The target is flagellin from Sphingomonadales, possibly a single domain of it: MLMLRQNPHDAYRKVQVNARILGSDHKDLVAICFEQVVSEVGRAIRANETGDTTNRSEALTRAIAAITALEMGLDRSNPVAGALEQLYGAARETILGCVVSFNTEAMSEVRSDFAEIGAALTAAN

The starting nanobody, numbered sequentially along its chain: QVQLQESGGGLVQAGGSLRLSCAASGNIYDLILMGWYRQAPGKEREFVAAILGSRLIYYADSVKGRFTISRDNAKNTVYLQMNSLKPEDTAVYYCASGGSDYWGQGTQVTVSS

The two are predicted to dock like this:
Amino acid sequence: MLMLRQNPHDAYRKVQVNARILGSDHKDLVAICFEQVVSEVGRAIRANETGDTTNRSEALTRAIAAITALEMGLDRSNPVAGALEQLYGAARETILGCVVSFNTEAMSEVRSDFAEIGAALTAAN
Amino acid sequence: QVQLQESGGGLVQAGGSLRLSCAASGNIYDLILMGWYRQAPGKEREFVAAILGSRLIYYADSVKGRFTISRDNAKNTVYLQMNSLKPEDTAVYYCASGGSDYWGQGTQVTVSS
């Protein structure tokens, strides 16, 4: 499997995301990560359109990091936790597949699904 | 607060069908993340099916191909169509909202051999 290689700048971005997350409620943390997936998947799509492979790779890496944070923070007591875990896994597989062969349609679905579900998770209560 | 009410349970012969309904009131975002669980006597509650947003649907392996989850947003209702029922499907079935982390009171499904 071709692994995404993280560089020092990616490490700094991960630290900044984690620091913000640690300063927030669990619900805010989930919202931040869902928004990050939406944003970075969108950036990857745009970078792919213009042939910008550097920004595409960075966006894919940051999207994976946000999904990893969601997996690590998954609330197992939530009634839909198992379904969320499957969503995260499917999204991860789609994004990793884009490293080898970019699939704009699949990525657009990831973006749309995460936007819809993220809004629902943060607006509930 | 979301209020969830299950209905449609009952007694059915093996091989038969039932449709469960989960009617919800409250915040519309609570209706977007909904799932079905079941608990047989003496067993832990187990996942059956979930619907996330407009298109994402998940099933437990034990019910794939037999059960279908759907949502009618106009009626604020989630359905579980259960076909080819087996005695091991006998349980109290609960609907739950992932958005508000709230559970219904349950409806009994009994499948006779």
């Amino acid at each position: 499997m071709l692994m995404l290689r993280q560089n020092p700048h990616d490490a700094y971005r991960k630290v900044q995301v984690n620091a913000r997350i640690l300063g927030s409620d669990h619900k805010d943390l989930v919202a931040i990560c869902f928004e990050q997936v939406v944003s970075e998947v969108g950036r990857a799509i745009r970078a792919n359109e213009t042939g910008d492979t550097t920004n595409r790779s960075e966006a894919l890496t940051r999207a994976i990091a946000a999904i990893t944070a969601l997996e690590m923070g998954l609330d197992r007591s939530n009634p839909v936790a198992g379904a969320l875990e499957q969503l995260y896994g499917a999204a991860r597989e789609t994004i990793l597949g884009c490293v080898v062969s970019f699939n704009t349609e699949a990525m657009s679905e990831v973006r749309s699904d995460f936007a819809e579900i993220g809004a629902a998770l943060t607006a509930a209560n | 607060q979301v209020q969830l009410q299950e209905s449609g349970g009952g007694l059915v012969q093996a091989g038969g069908s039932l449709r469960l309904s989960c009617a919800a009131s409250g915040n519309i975002y609570d209706l977007i993340l909904m799932g079905w669980y079941r608990q047989a006597p003496g067993k832990e509650r187990e996942f059956v099916a979930a619907i996330l947003g407009s298109r994402l649907i998940y099933y437990a392996d034990s019910v794939k191909g037999r059960f279908t989850i759907s949502r009618d947003n106009a009626k604020n209702t989630v359905y579980l169509q259960m076909n080819s029922l087996k005695p091991e499907d006998t349980a109290v079935y609960y609907c739950a909202s992932g958005g508000s982390d709230y559970w219904g009171q349950g409806t009994q499904v009994t499948v006779s051999s």

All structures and outcomes here are computed predictions, not measurements.

Q: The first mutant has isoleucine in place of Leu56 (CDR2), which packs against target Asp113, and lysine in place of Asp101 (CDR3), which grazes the target's Ser77–Pro79. How does it fare?

A: Predicted binding is greatly reduced. No reliable pose emerges, and neither substitution can be singled out.

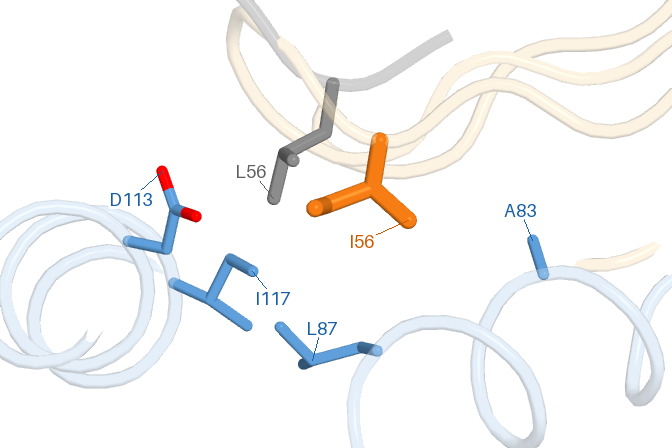
Isoleucine in place of Leu56 near target Leu87 and Asp113, with the old side chain gray, the new one orange and target residues blue. These views use one predicted model apiece and draw its polar contacts as dashes; a bond that most other predictions lack is treated as absent in the text.

Q: Tyr58 (CDR2) rests on the target's helical Ala83 and Gln86, while Gly99 (CDR3) brushes its Ala124 and Asn125. What about phenylalanine in place of Tyr58 with alanine in place of Gly99?

A: Predicted binding is sharply reduced, and the model cannot place the binder with confidence. Either the lost hydroxyl or a less flexible CDR3 could be responsible.

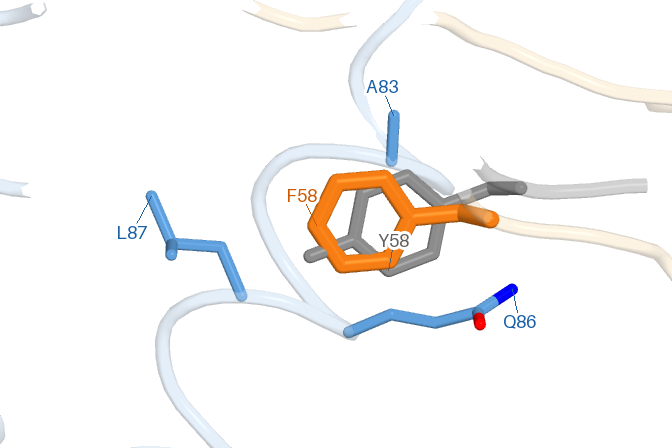
Phenylalanine in place of Tyr58, beside target Ala83, Gln86 and Leu87.

Q: The backbone of Gly98 (CDR3) hydrogen-bonds to Asn78 in a target loop. What does arginine in place of Gly98 do?

A: It greatly reduces predicted binding. There is no dependable pose to inspect, but a long side chain may not fit so close to the loop.

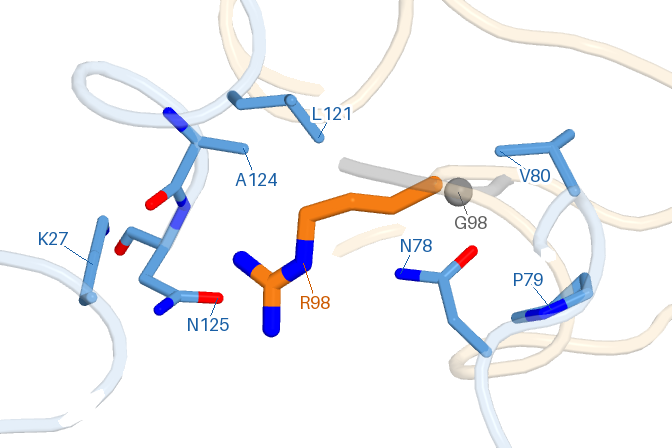
Arginine in place of Gly98, laid onto the earlier design's pose near target Asn78, Val80 and Leu121.

Q: Ile28 (CDR1) has no lasting target contact, and Asp101 only skims the target loop. What follows from proline in place of Ile28 and asparagine in place of Asp101?

A: Predicted binding is improved, making this the best design so far. Asn101 packs against target Pro79, while Pro28 still makes no lasting contact. A stiffer CDR1 or the removal of a negative charge might explain the gain.

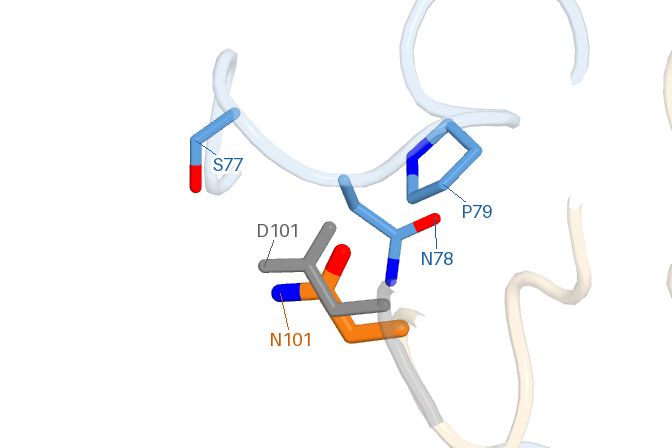
Asparagine in place of Asp101, beside target Ser77, Asn78 and Pro79.

Q: Leu56 lies against the target's acidic Asp113. What happens with arginine in place of Leu56?

A: Predicted binding is improved, and Arg56 is carried forward. It forms a salt bridge with target Asp113 and packs against both that residue and Leu87. Its charged tip and long hydrocarbon stem probably suit this partly acidic, partly nonpolar surface.

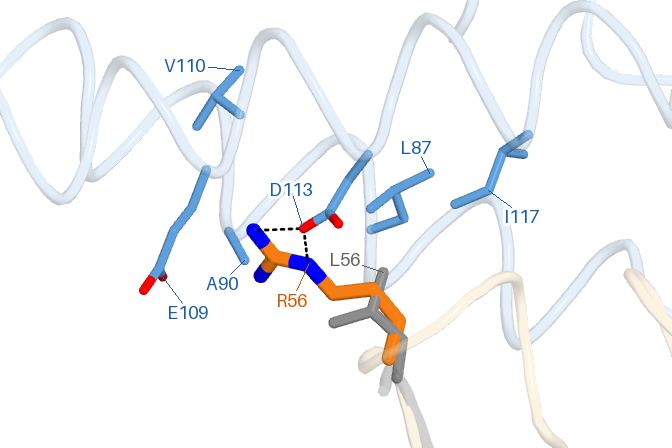
Arginine in place of Leu56, near target Leu87, Glu109 and Asp113.

Q: Ile32 (CDR1) packs against target Ala120, and Gly98 bonds to target Asn78. How does a mutant fare with asparagine in place of Ile32 and tyrosine in place of Gly98?

A: Its predicted binding is greatly reduced. Tyr98 packs against target Asn78, Val80, Leu84 and Leu121, but the backbone hydrogen bond disappears, and Asn32 hardly reaches Ala120. The binder's Arg55 and Asn101 also lose packing. Either substitution could be the cause.

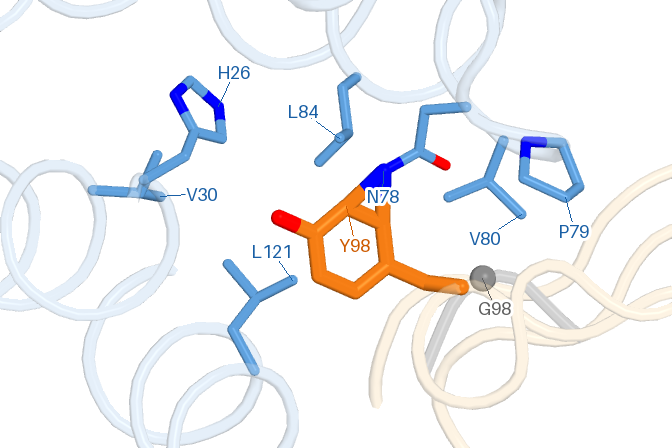
Tyrosine in place of Gly98, among target Asn78, Val80, Leu84 and Leu121.

Q: Leu33 (CDR1) nestles against Ile117, Ala120 and Leu121 on a target helix. What is the effect of valine in place of Leu33?

A: Predicted binding is strongly reduced. Val33 packs against target Val80 instead, the binder's Leu52 loses that contact, and its Tyr29 changes partners. Valine is probably too short to fill the hydrophobic patch.

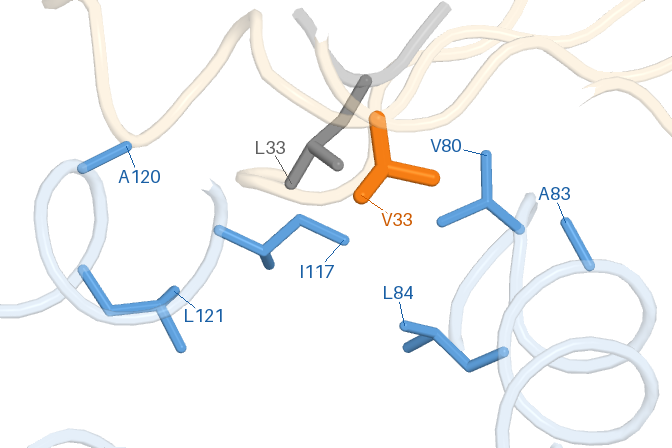
Valine in place of Leu33, near target Val80, Ile117, Ala120 and Leu121.

Q: Met34 (CDR1) makes only glancing contact with target Val80. What about isoleucine in place of Met34?

A: Predicted binding is improved, and this becomes the best design so far. Ile34 touches Val80 just as lightly, so contacts do not explain the gain. It may support the binder's own fold better.

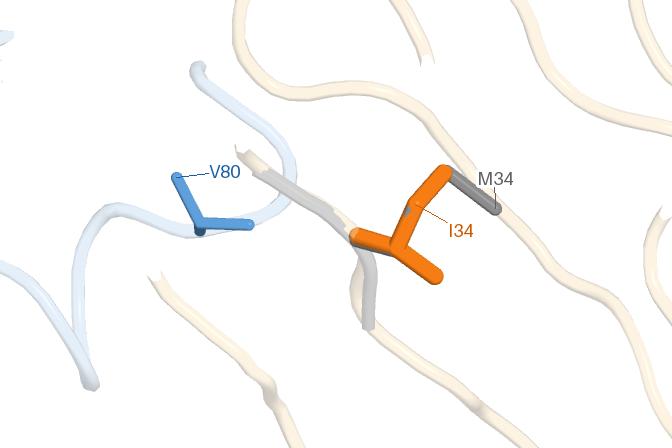
Isoleucine in place of Met34, near target Val80.

Q: Ser54 (CDR2) hydrogen-bonds to target Glu116 through its backbone and side chain. What does threonine in place of Ser54 do?

A: It leaves predicted binding essentially unchanged, so Ser54 stays. Threonine makes the same bonds, suggesting that its extra methyl group matters little.

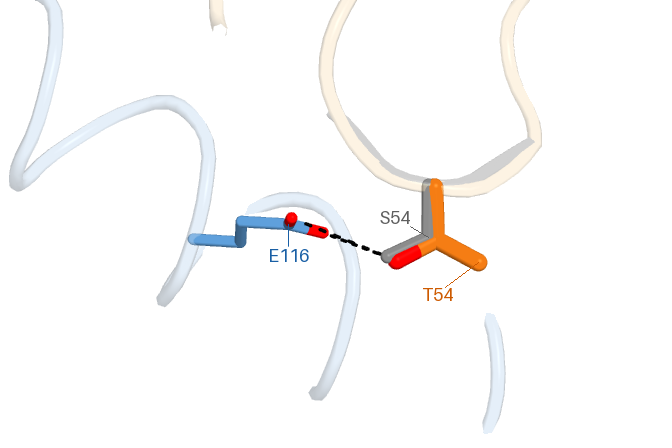
Threonine in place of Ser54, beside target Glu116.

Q: In the best design so far, Asn101 only brushes target Asn78 and Pro79. What happens with glycine in place of Asn101?

A: Predicted binding is about the same, and Asn101 is retained. Glycine still grazes Pro79, and the asparagine side chain appears to contribute little.

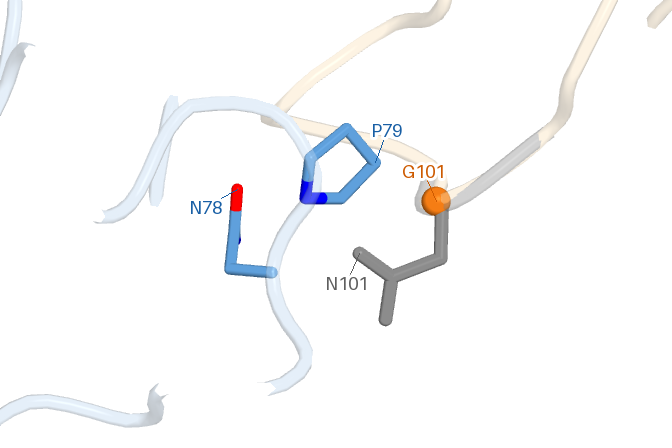
Glycine in place of Asn101, near target Asn78 and Pro79.

Q: Tyr29 (CDR1) covers target Ala120 and Ala123, and Ile34 skims target Val80. What follows from serine in place of Tyr29 with methionine in place of Ile34?

A: Predicted binding is reduced. Ser29 has no lasting target contact, while Met34 still skims Val80. Undoing the earlier gain at position 34 could account for the drop.

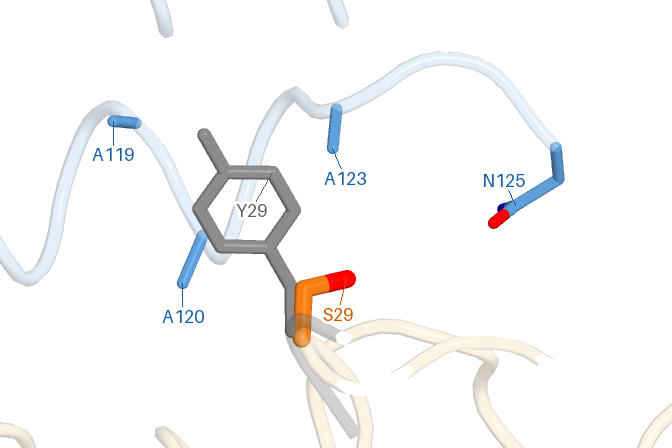
Serine in place of Tyr29, near target Ala119, Ala120 and Ala123.

Q: What about serine in place of Tyr29 alone, the residue lying over target Ala120 and Ala123?

A: Predicted binding is effectively unchanged, and Tyr29 stays. Its packing is lost, while the binder's Arg55 gains a hydrogen bond to target Ser112. The ring seems dispensable, which points to Met34 as the previous mutant's weakness.

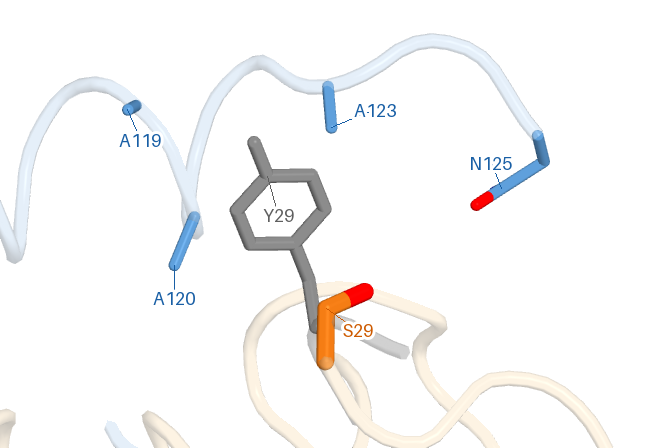
Serine in place of Tyr29, with target Ala120, Ala123 and Asn125.

Q: Gly98 still bonds to target Asn78 in the best design so far. How does arginine in place of Gly98 fare on this background?

A: Once more, predicted binding is greatly reduced. Arg98 packs against target Leu121 and hydrogen-bonds to Asn125 and the backbones of Ala120 and Ala123. These gains apparently cannot make up for losing glycine's close fit and its bond to Asn78.

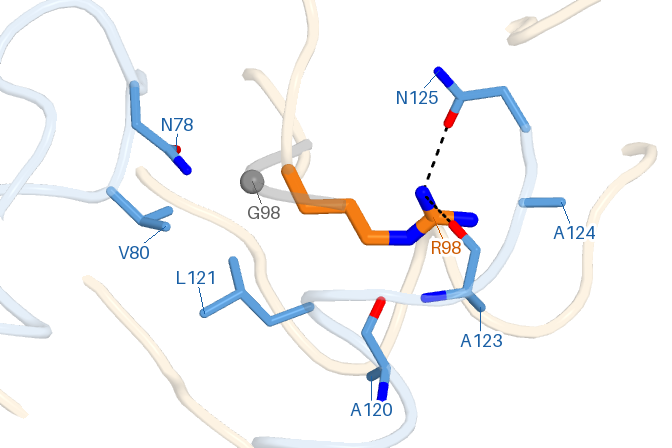
Arginine in place of Gly98, near target Ala120, Leu121, Ala123 and Asn125.

Q: Ile32 sits on target Ala120, and Ile34 grazes target Val80. What is the effect of tyrosine in place of Ile32 with methionine in place of Ile34?

A: This mutant's predicted binding is reduced. Tyr32 scarcely meets Ala120, and the binder's Leu33 and Arg55 lose packing against target Ile117 and Glu109, respectively. Restoring Met34 may be enough to explain the result, so tyrosine's role is uncertain.

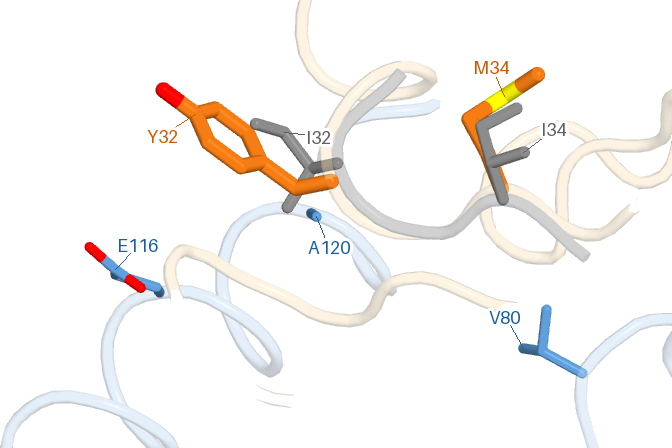
Tyrosine in place of Ile32 and methionine in place of Ile34, with target Val80, Glu116 and Ala120.

Q: What happens with threonine in place of Gly98, whose backbone bonds to target Asn78?

A: Predicted binding is sharply reduced. Thr98 loses that bond and only grazes target Asn78 and Val80, while the binder's Tyr58 loses a hydrogen bond to the backbone of target Leu87. Even a modest side chain seems to disturb the fit.

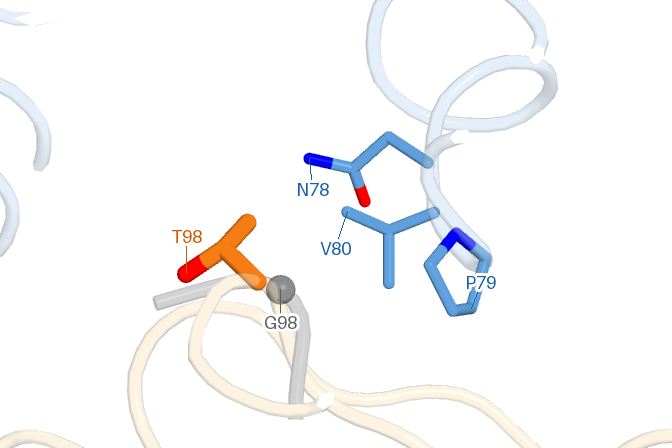
Threonine in place of Gly98, beside target Asn78, Pro79 and Val80.

Q: Ile34 has just a light contact with target Val80. What does tryptophan in place of Ile34 do?

A: It greatly reduces predicted binding. Trp34 touches Val80 no more firmly. The binder's Phe47 gains packing against target Ala83, but its Tyr58 loses the bond to target Leu87. The bulky ring may distort the binder from within.

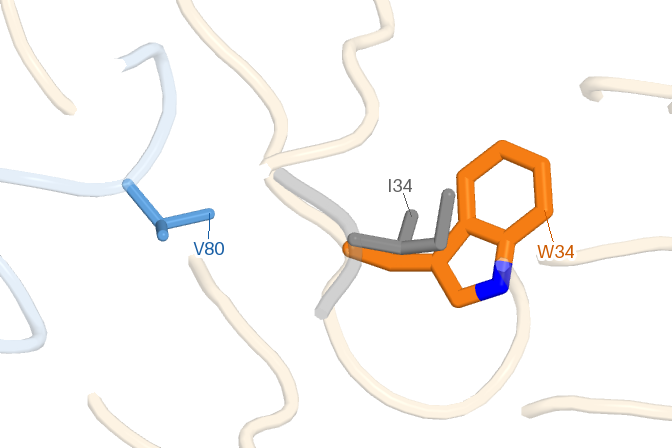
Tryptophan in place of Ile34, near target Val80.

Q: Tyr58 packs against target Ala83, Gln86 and Leu87 and bonds to the Leu87 backbone, while Gly98 bonds to target Asn78. What about glutamate in place of Tyr58 with serine in place of Gly98?

A: Predicted binding is strongly reduced. The pose shifts, Glu58 keeps only its Gln86 packing, and Ser98 loses the Asn78 bond. The binder's Phe47 moves onto the target as its Tyr29 and Leu52 lose contacts. The substitutions' effects cannot be separated.

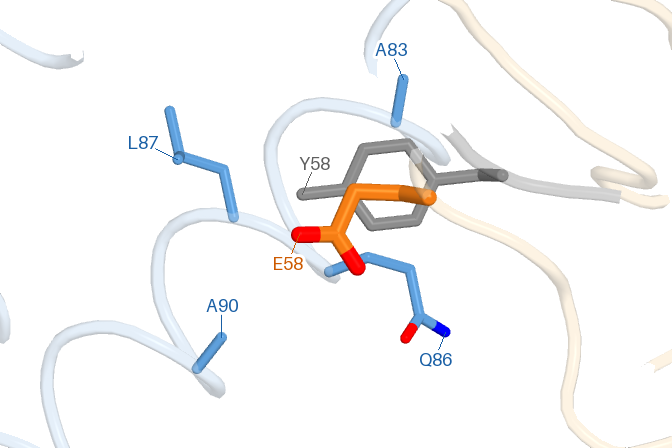
Glutamate in place of Tyr58, beside target Ala83, Gln86 and Leu87.

Q: How does methionine in place of Gly98 fare, at the position bonded to target Asn78?

A: Predicted binding is greatly reduced. Met98 packs against target Asn78, Val80, Leu84 and Leu121, yet the backbone bond is gone. Every replacement modelled in a pose loses it, suggesting that this spot needs glycine's small size or backbone freedom.

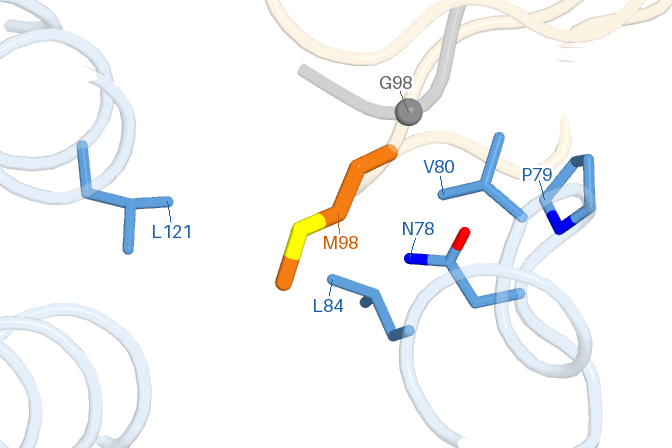
Methionine in place of Gly98, among target Asn78, Val80, Leu84 and Leu121.

The best design overall carries Pro28, Ile34, Arg56 and Asn101. Its predicted binding is greatly improved over the start, and its interface is modelled with confidence.

Its sequence: QVQLQESGGGLVQAGGSLRLSCAASGNPYDLILIGWYRQAPGKEREFVAAILGSRRIYYADSVKGRFTISRDNAKNTVYLQMNSLKPEDTAVYYCASGGSNYWGQGTQVTVSS

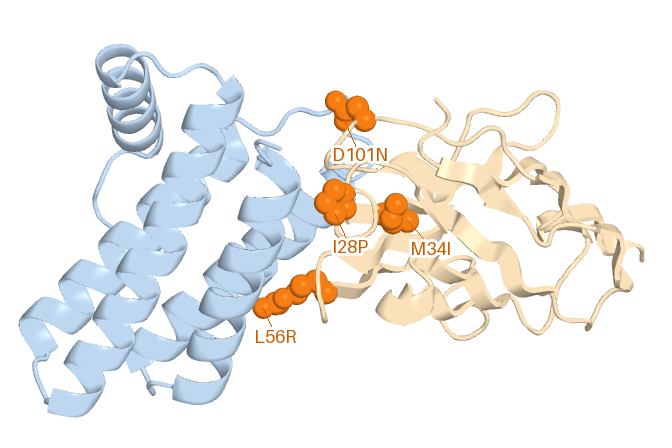
The final complex, with the target pale blue, the binder pale orange and side chains that differ from the start as orange spheres.

Against this target, the predictions favor hydrophobic packing bordered by polar partners. The binder's Leu33 and Leu52 cover the nonpolar surface around target Leu84, Ile117 and Leu121, with Ile32 on target Ala120. Arg55 and Arg56 supply positive charge for target Asp113, and serine or threonine at 54 bonds to target Glu116. Tyr58 lies along target Ala83, Gln86 and Leu87, though it is never changed alone. At the target loop, the binder's Tyr37, Ala96 and Trp103 surround Pro79, and its Gly98 bonds to Asn78.

The predictions also favor isoleucine at binder position 34, while tolerating serine at 29 and glycine at 101. They weigh against shortening Leu33, placing a bulky ring at 34 and, most consistently, adding a side chain at 98, even one that makes new contacts.